Edits to an antibody Fv against a Flavobacteriaceae Hpt domain-containing protein

The target, an Hpt domain-containing protein from Flavobacteriaceae: MDEVPNLDYICKLSAGNVTIKNKLINILKEEFPQDVINYHRKINNNELIEASQNVHKIKHKIMILGLVEDYNLSIKHELSLKENNIFFKEDFEIILKKISDYIIKIQE

The starting Fv, with heavy (HC) and light (LC) chains each numbered sequentially: VH: QVQLQQWGAGLLKPSETLSLTCGVYGESLSDYYWSWVRQPPGKRLEWIGEIKYHGNSLYHPSLKSRVTISLDMSKNQFSLNLTSVTAADTAVYFCARVNYRRSFLQQPWGQGTLVTVSS VL: DIQMTQSPSFVSASVGDRVTITCRASQGIDNNLAWYQQKPGKAPKLVIYAIKALQSGVPSRFSGSGSGTEFTLTISSLQPEDFATYYCQHDGYYTSFGQGTKLEIK

In silico complex, binder last:
Amino acid sequence: MDEVPNLDYICKLSAGNVTIKNKLINILKEEFPQDVINYHRKINNNELIEASQNVHKIKHKIMILGLVEDYNLSIKHELSLKENNIFFKEDFEIILKKISDYIIKIQE
Amino acid sequence: QVQLQQWGAGLLKPSETLSLTCGVYGESLSDYYWSWVRQPPGKRLEWIGEIKYHGNSLYHPSLKSRVTISLDMSKNQFSLNLTSVTAADTAVYFCARVNYRRSFLQQPWGQGTLVTVSS
Amino acid sequence: DIQMTQSPSFVSASVGDRVTITCRASQGIDNNLAWYQQKPGKAPKLVIYAIKALQSGVPSRFSGSGSGTEFTLTISSLQPEDFATYYCQHDGYYTSFGQGTKLEIK
């Protein structure tokens, strides 16, 4: 079964502080779409080293959403992009879609 | 439950092409990566490469010029070709499933095929 | 390329002993480290993945730890069936394995 995004880690980071929790969620909702746009721009321009830096940023959001297995895939994708290889690109797009769909549905 | 069984010729002369096939039983080749790993006698496991559904492949740089991994979706099989073999290619060769959705777990493995290249 | 170096190469221990095997990476890695057990004539069997996650069906006496460049596999109370060679694996862009540690039971 595929992992499902969740807020358990964000709840831990906020330590029961609702204001901090909501702030973290809002940062995620604002930043992730732009992160994806930046990543796609670099991929589309064949700027694979720069795209690896975008993946590095995105993987931290993947981990924060409790997606441990997807985090491991993002590590492999980051490393492959540094070698100018897009072997994991299609698999990474699946992760991006899953998170994008989840973020739209988050209720605070 | 998934099982991998492998076959191919186990005795080669220098300059020949190593060719091994791995049959996958109990599930489709889709949604997984498929790998070949070898182990020279008494030495460490050496990853050769992997292939994913739709035929994209990734190979270890030291073998990239000689190796091809292929899928046959109609037979639910994948294969390893290694050209221009030498005695250094003597090893037990294993196929394995790689489940990238489970921290890239390599299991199950095939039974192993000893390939000997005469000196 | 990230190279994995194991120590010791060989361990001789008694049933009931605590055994620790170390794996070092040539540079820092994330959580993509696994441990395999291999018995003579057999394919390797996964024991630990993601540094410390126990594979299904593996006894709880096995555990993993570590971060950065240094990782350990521990068997808390060695059993006769634990005689095998153990390999660490870094599952990065390229997969790489350590040299192995052969565990013999006295």

Every structure and binding outcome described here was predicted by computation, and none was measured.

1. HC Ser103→Asp together with LC Tyr93→Phe was expected to reduce affinity. Ser103, in CDR-H3, had hydrogen-bonded to target Glu69, while Tyr93, in CDR-L3, had rested on target Leu79, Ser80 and Glu83 and hydrogen-bonded to Asn85. The variant could not be placed reliably. A carboxylate beside Glu69 and the missing tyrosine hydroxyl were both plausible liabilities, and the starting design remained the running best.

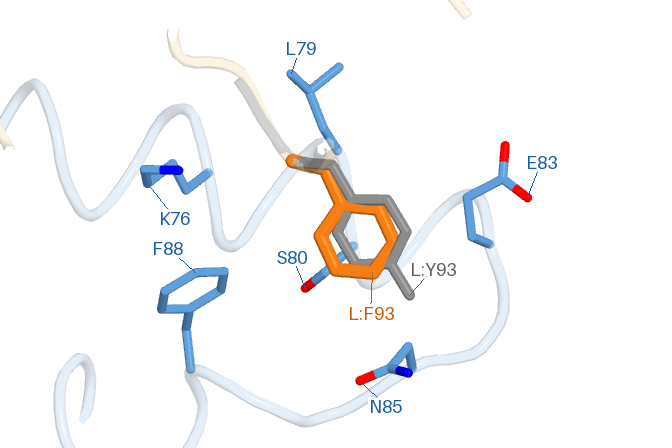
LC Tyr93→Phe near target Leu79, Ser80, Glu83 and Asn85, with the old side chain gray, the new one orange and target residues blue. Dashes in these pictures mark polar contacts in a single prediction; the text follows the consensus of the predictions, so the two can differ.

2. Pairing HC Arg101→Asn with LC Tyr93→Asn was expected to reduce affinity sharply. Arg101, in CDR-H3, had formed a salt bridge with target Asp2, which a neutral amide cannot do, and asparagine at LC 93 offered far less packing surface than a ring. With no dependable model of the complex, neither explanation could be checked. Both edits were dropped.

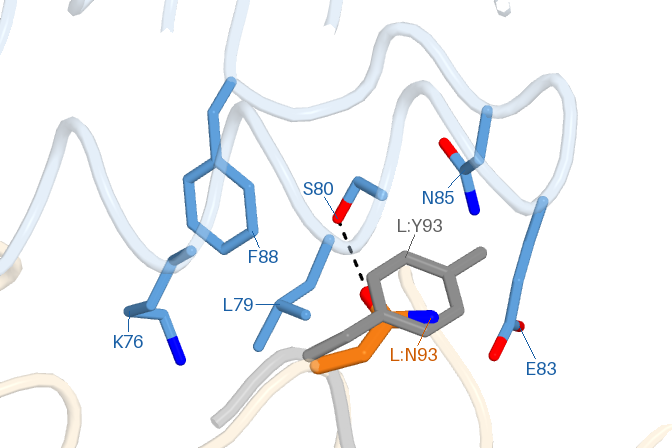
LC Tyr93→Asn near target Leu79, Ser80, Glu83 and Asn85.

3. LC Gly92→Tyr was expected to enhance affinity and became the running best. The glycine's backbone hydrogen bond to target Lys76 gave way to a ring lying against Ile75. Next door, LC Tyr93 gained packing on target Lys76 and a hydrogen bond to Glu83. These gains apparently outweighed the loss of HC Tyr33's packing on target Phe88 and Asp91, and of HC Tyr100's on Leu73.

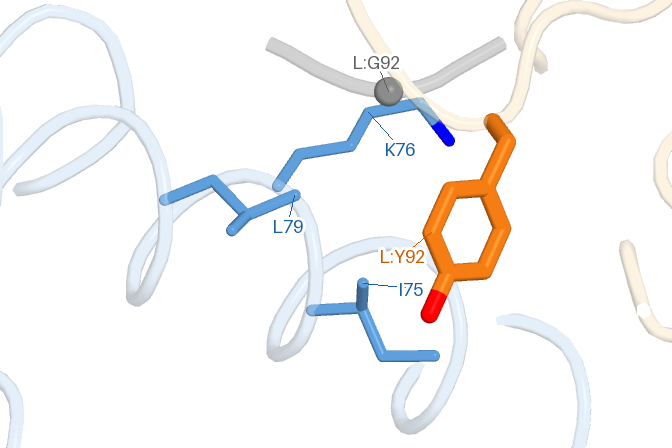
LC Gly92→Tyr with target Ile75, Lys76 and Leu79.

4. With LC Asp30→Pro, affinity was expected to stay about the same. By now this CDR-L1 aspartate only grazed target Tyr71, Asn72 and Ile75, and proline similarly brushed the last two, so there was probably little to lose. HC Tyr33 recovered its packing on target Phe88 and Asp91 without any net benefit, and the edit was not kept.

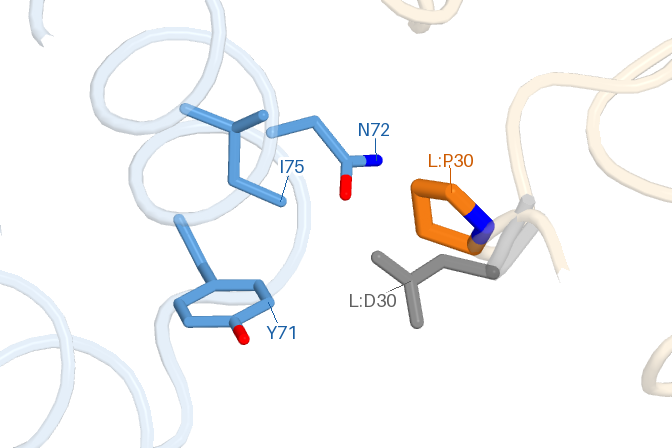
LC Asp30→Pro with target Tyr71, Asn72 and Ile75.

5. The combination of HC Tyr100→Lys and LC Asn32→Thr was expected to enhance affinity. In CDR-H3, a tyrosine that scarcely reached target Asp91 became a lysine in slight contact with Leu73. In CDR-L1, threonine kept the packing on target Asn72 but lost the hydrogen bond. HC Tyr33 also settled back against target Asp91. These modest shifts did not explain the gain or show which edit produced it, and both entered the running best.

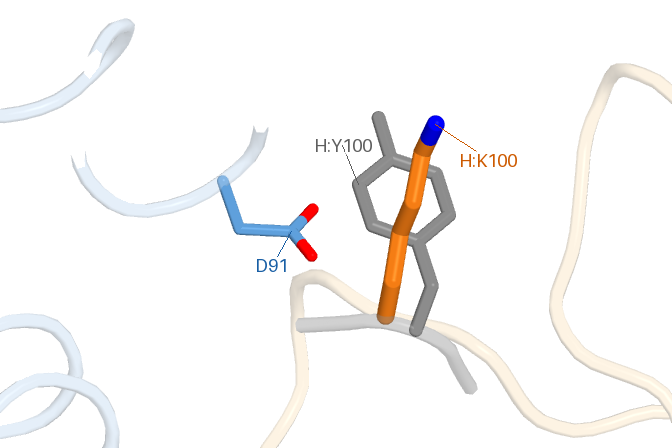
HC Tyr100→Lys with target Asp91.

6. HC Ser57→Ala plus HC Arg102→Phe was expected to reduce affinity, and neither was retained. Ser57, in CDR-H2, had made a backbone hydrogen bond to target Asn85, whereas alanine only skimmed Asn85 and Phe87. Arg102, in CDR-H3, had formed a salt bridge with target Glu69, which the uncharged ring hardly reached. Either lost polar interaction could have been responsible.

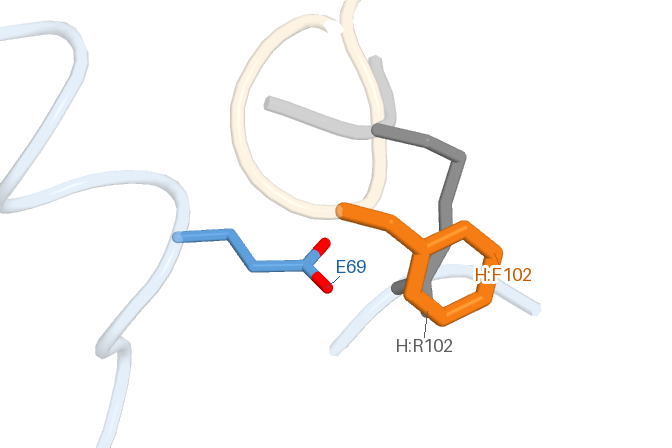
HC Arg102→Phe with target Glu69.

7. A reduction in affinity was expected from LC Asn31→Gln. The CDR-L1 asparagine had hydrogen-bonded to target Asn72, but glutamine lay against Val68 instead. HC Ser57 also lost its backbone bond to target Asn85. One extra methylene seemed enough to carry the amide past its partner, so asparagine stayed.

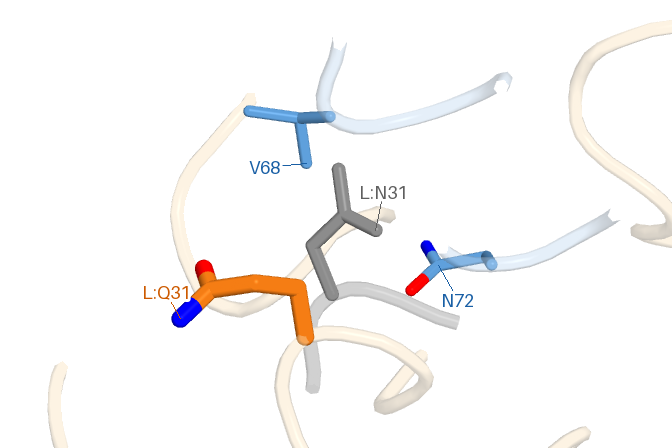
LC Asn31→Gln with target Val68 and Asn72.

8. HC Lys100→Arg was expected to reduce affinity. Lysine had only brushed target Leu73, while arginine formed a salt bridge with Asp91, so the contacts did not account for the result. A new ion pair need not repay the cost of desolvating and ordering its partners. The running best kept lysine.

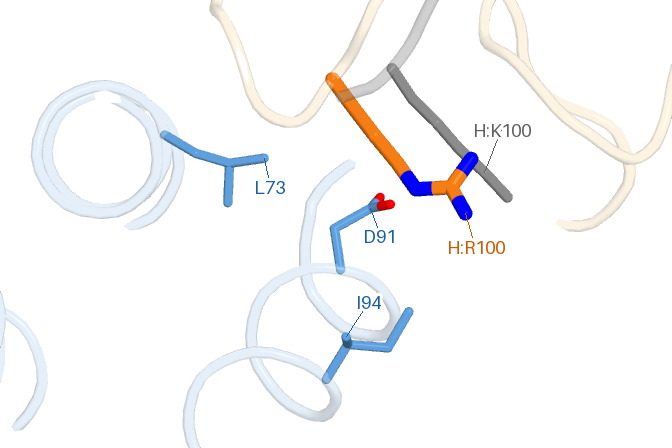
HC Lys100→Arg with target Leu73, Asp91 and Ile94.

9. Lengthening a CDR-H2 side chain through HC Asn56→Gln was expected to enhance affinity. Asparagine had made only glancing contact with target Ile86 and Phe87, whereas glutamine packed against the Phe87 ring, probably thanks to its longer reach. HC Arg101 meanwhile lost its salt bridge to target Asp2 and gained packing on Glu69. The edit joined the running best.

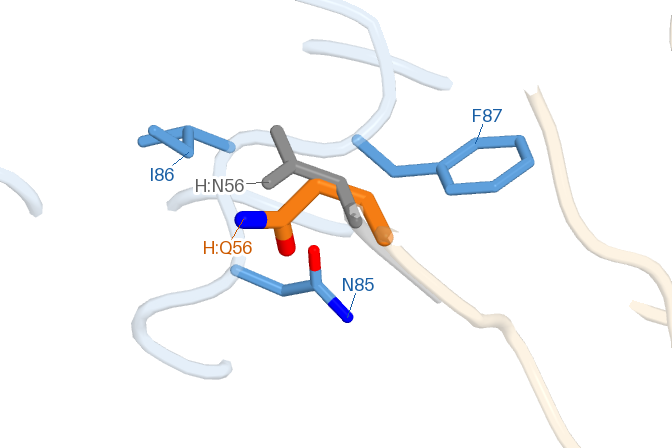
HC Asn56→Gln with target Asn85, Ile86 and Phe87.

10. For LC Tyr92→Phe, the expectation was reduced affinity. Both rings sat on target Ile75, leaving no direct contact to explain the hydroxyl's value. The differences lay in CDR-H3, where HC Lys100 came off target Lys76 and Phe88, and HC Arg101 lost its packing on Glu69 while regaining the Asp2 salt bridge. The hydroxyl may have mattered indirectly, and tyrosine was retained.

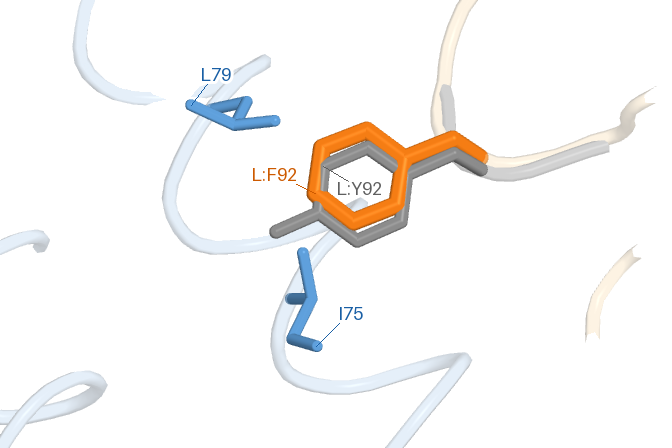
LC Tyr92→Phe with target Ile75 and Leu79.

11. Made together, HC Arg101→His and LC Asn31→Asp were expected to reduce affinity. Arg101 had formed salt bridges with target Glu3, Glu69 and Asp70, albeit close to the like-charged Lys98; histidine managed only a hydrogen bond to Asp2. Asp31 preserved the bond to target Asn72. LC Tyr94 gained packing on target Glu83, but HC Gln56 left Phe87 and HC Lys100 left Lys76 and Phe88. Removing a cation from an acidic patch was the likelier cause, though it was not isolated. The pair was discarded.

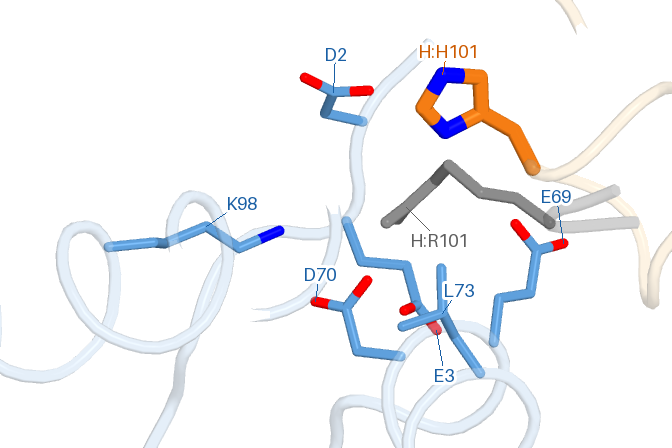
HC Arg101→His with target Asp2, Glu3, Glu69, Asp70 and Lys98.

12. HC Lys52→Asn was expected to enhance affinity, giving a new running best. This CDR-H2 position gave up salt bridges to target Glu90 and Asp91 but kept both its packing on Phe87 and its hydrogen bond to that residue's backbone. HC Lys100 moved from target Lys76 and Phe88 into a salt bridge with Asp91, while HC Arg101 lost its bridge to Asp70. The compact amide apparently did the essential job at Phe87 and may have freed Asp91 for Lys100.

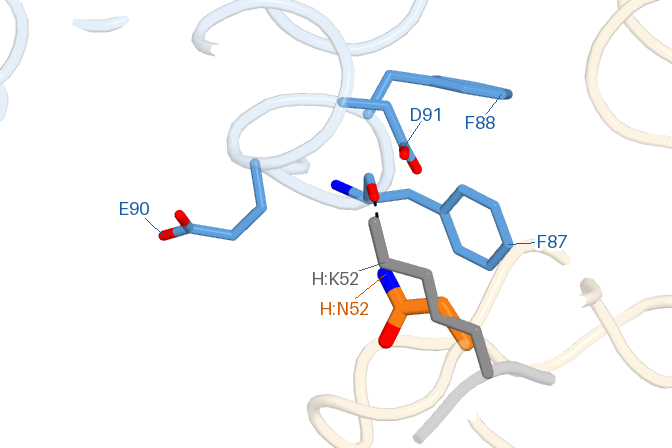
HC Lys52→Asn with target Phe87, Phe88, Glu90 and Asp91.

13. Affinity was expected to fall with HC Tyr33→Met. The CDR-H1 tyrosine had packed against target Phe87, Phe88 and Asp91 and hydrogen-bonded to Asp91; methionine held only Phe87. HC Arg101 regained its bridge to target Asp70, again near Lys98. A flexible hydrophobe seemed a poor substitute for a ring with a polar tip, and the edit was dropped.

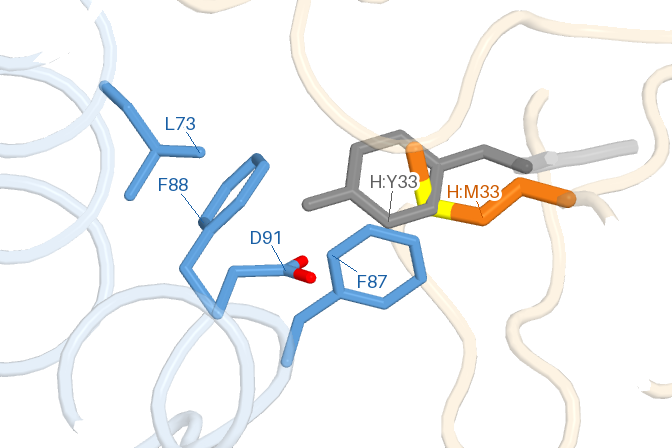
HC Tyr33→Met with target Leu73, Phe87, Phe88 and Asp91.

14. LC Asn31→Val was expected to reduce affinity substantially and was not adopted. Valine could not supply the side-chain hydrogen bond to target Asn72 and made only faint contact with it and Val68. New packing of HC Arg102 on target Glu69 did not compensate. Taken with the glutamine result, this suggested that the position needed a polar group at just the right reach.

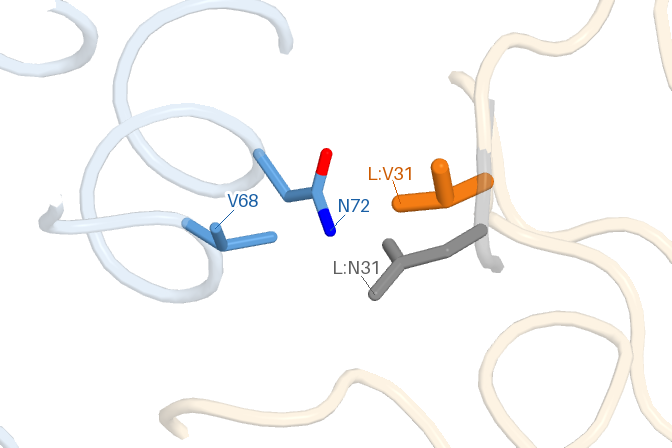
LC Asn31→Val with target Val68 and Asn72.

15. With HC Arg102→Ser, reduced affinity was expected. Arginine had by then only skirted target Met1 and Glu69, and serine still brushed Glu69. Elsewhere, HC Ser103 gained a hydrogen bond to target Lys76, and HC Arg101 bridged to Asp70 while approaching Lys98. The contacts gave no clear explanation, although a loosely held positive charge may have helped near this acidic surface. Arginine stayed.

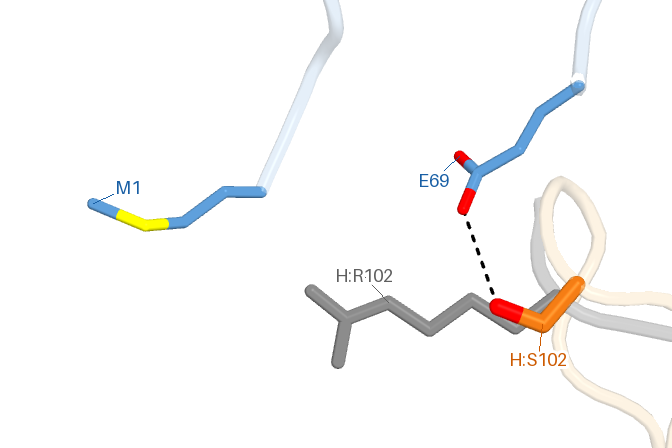
HC Arg102→Ser with target Met1 and Glu69.

16. HC Leu29→Val with LC Asp30→Glu was expected to leave affinity essentially unchanged. Neither leucine nor valine at this CDR-H1 position made lasting contact with the target. Glutamate packed on target Ile75, which aspartate had only grazed, but brought no evident advantage. As with proline, LC position 30 appeared tolerant, and the running best stood.

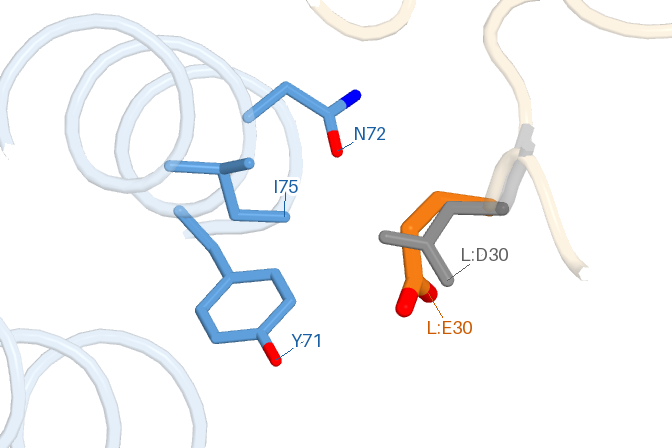
LC Asp30→Glu with target Tyr71, Asn72 and Ile75.

17. Introducing HC Lys100→Pro was expected to reduce affinity. Lysine's packing and salt bridge with target Asp91 were replaced by marginal contacts with Leu73 and Asp91, and proline may also have constrained CDR-H3. Since arginine had also fared worse despite reaching Asp91, charge alone was unlikely to explain the preference for lysine, which was kept.

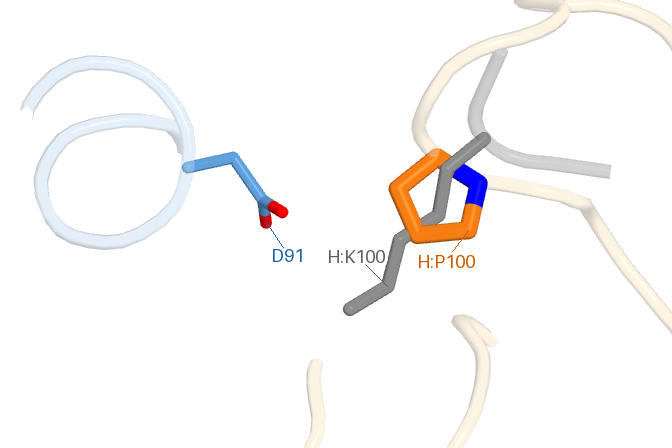
HC Lys100→Pro with target Asp91.

18. A large reduction in affinity was expected for HC Asn52→Gly. Glycine lost the hydrogen bond to the backbone of target Phe87 and scarcely met its ring. HC His54 took over both interactions and HC Arg101 bridged to target Asp70, but HC Lys100 lost its salt bridge to Asp91. A neighbor apparently could not replace the hold that lysine and asparagine had each provided from position 52, and the edit was dropped.

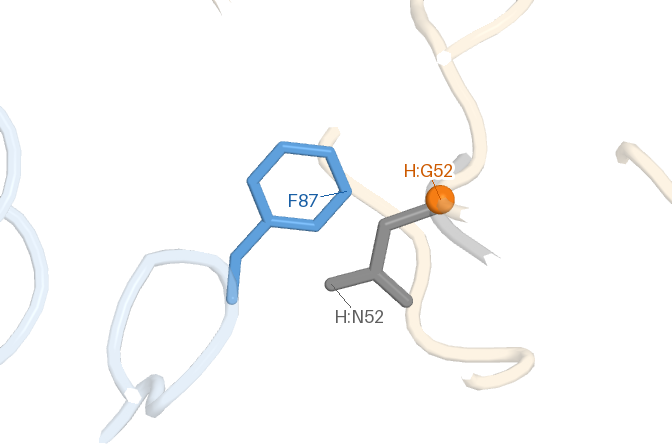
HC Asn52→Gly with target Phe87.

The best design overall came from trial 12 and carried HC Lys52→Asn, Asn56→Gln and Tyr100→Lys with LC Asn32→Thr and Gly92→Tyr. Its interface was modelled with confidence, and its affinity was expected to be greatly enhanced over the start.

Its sequence: VH: QVQLQQWGAGLLKPSETLSLTCGVYGESLSDYYWSWVRQPPGKRLEWIGEINYHGQSLYHPSLKSRVTISLDMSKNQFSLNLTSVTAADTAVYFCARVNKRRSFLQQPWGQGTLVTVSS VL: DIQMTQSPSFVSASVGDRVTITCRASQGIDNTLAWYQQKPGKAPKLVIYAIKALQSGVPSRFSGSGSGTEFTLTISSLQPEDFATYYCQHDYYYTSFGQGTKLEIK

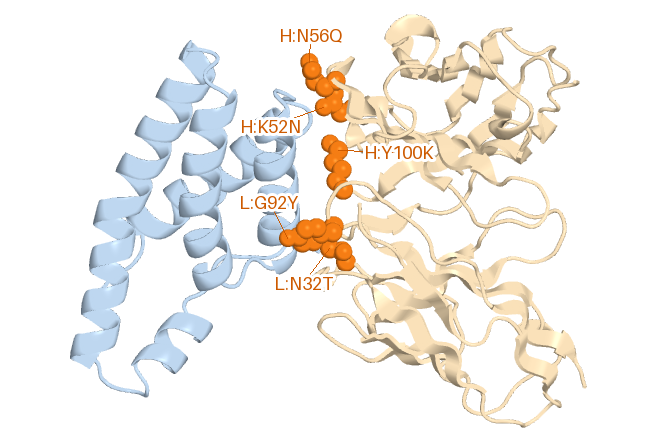
The whole final complex, with the target pale blue, the binder pale orange and side chains that differ from the start as orange spheres.

Overall, the predictions favored a binder that surrounded target Phe87, using HC Tyr33, Glu50, Asn52, Gln56 and Leu58. They preferred a compact amide at HC 52 to bond the Phe87 backbone, and a longer one at HC 56 to reach the ring. Target Asp91 was best served by tyrosine at HC 33 and lysine at HC 100. Arginines at HC 101 and 102 appeared to suit the acidic surface around target Asp2 and Glu69, although their partners shifted and position 101 was never changed alone.

Along the target helix running through Asn72 to Glu83, the predictions favored asparagine at LC 31 for Asn72 and tyrosine at LC 92 for Ile75. LC Asp91 paired with target Lys76, and LC Tyr93 covered Lys76, Leu79, Ser80 and Glu83, though the former went untested and the latter was changed only in pairs. LC 30 tolerated proline or glutamate. The predictions argued most strongly against removing the side chain at HC 52, putting valine at LC 31, or replacing both HC Arg101 and LC Tyr93 with asparagine. They also disfavored several seemingly conservative swaps: glutamine at LC 31, phenylalanine at LC 92 and arginine at HC 100.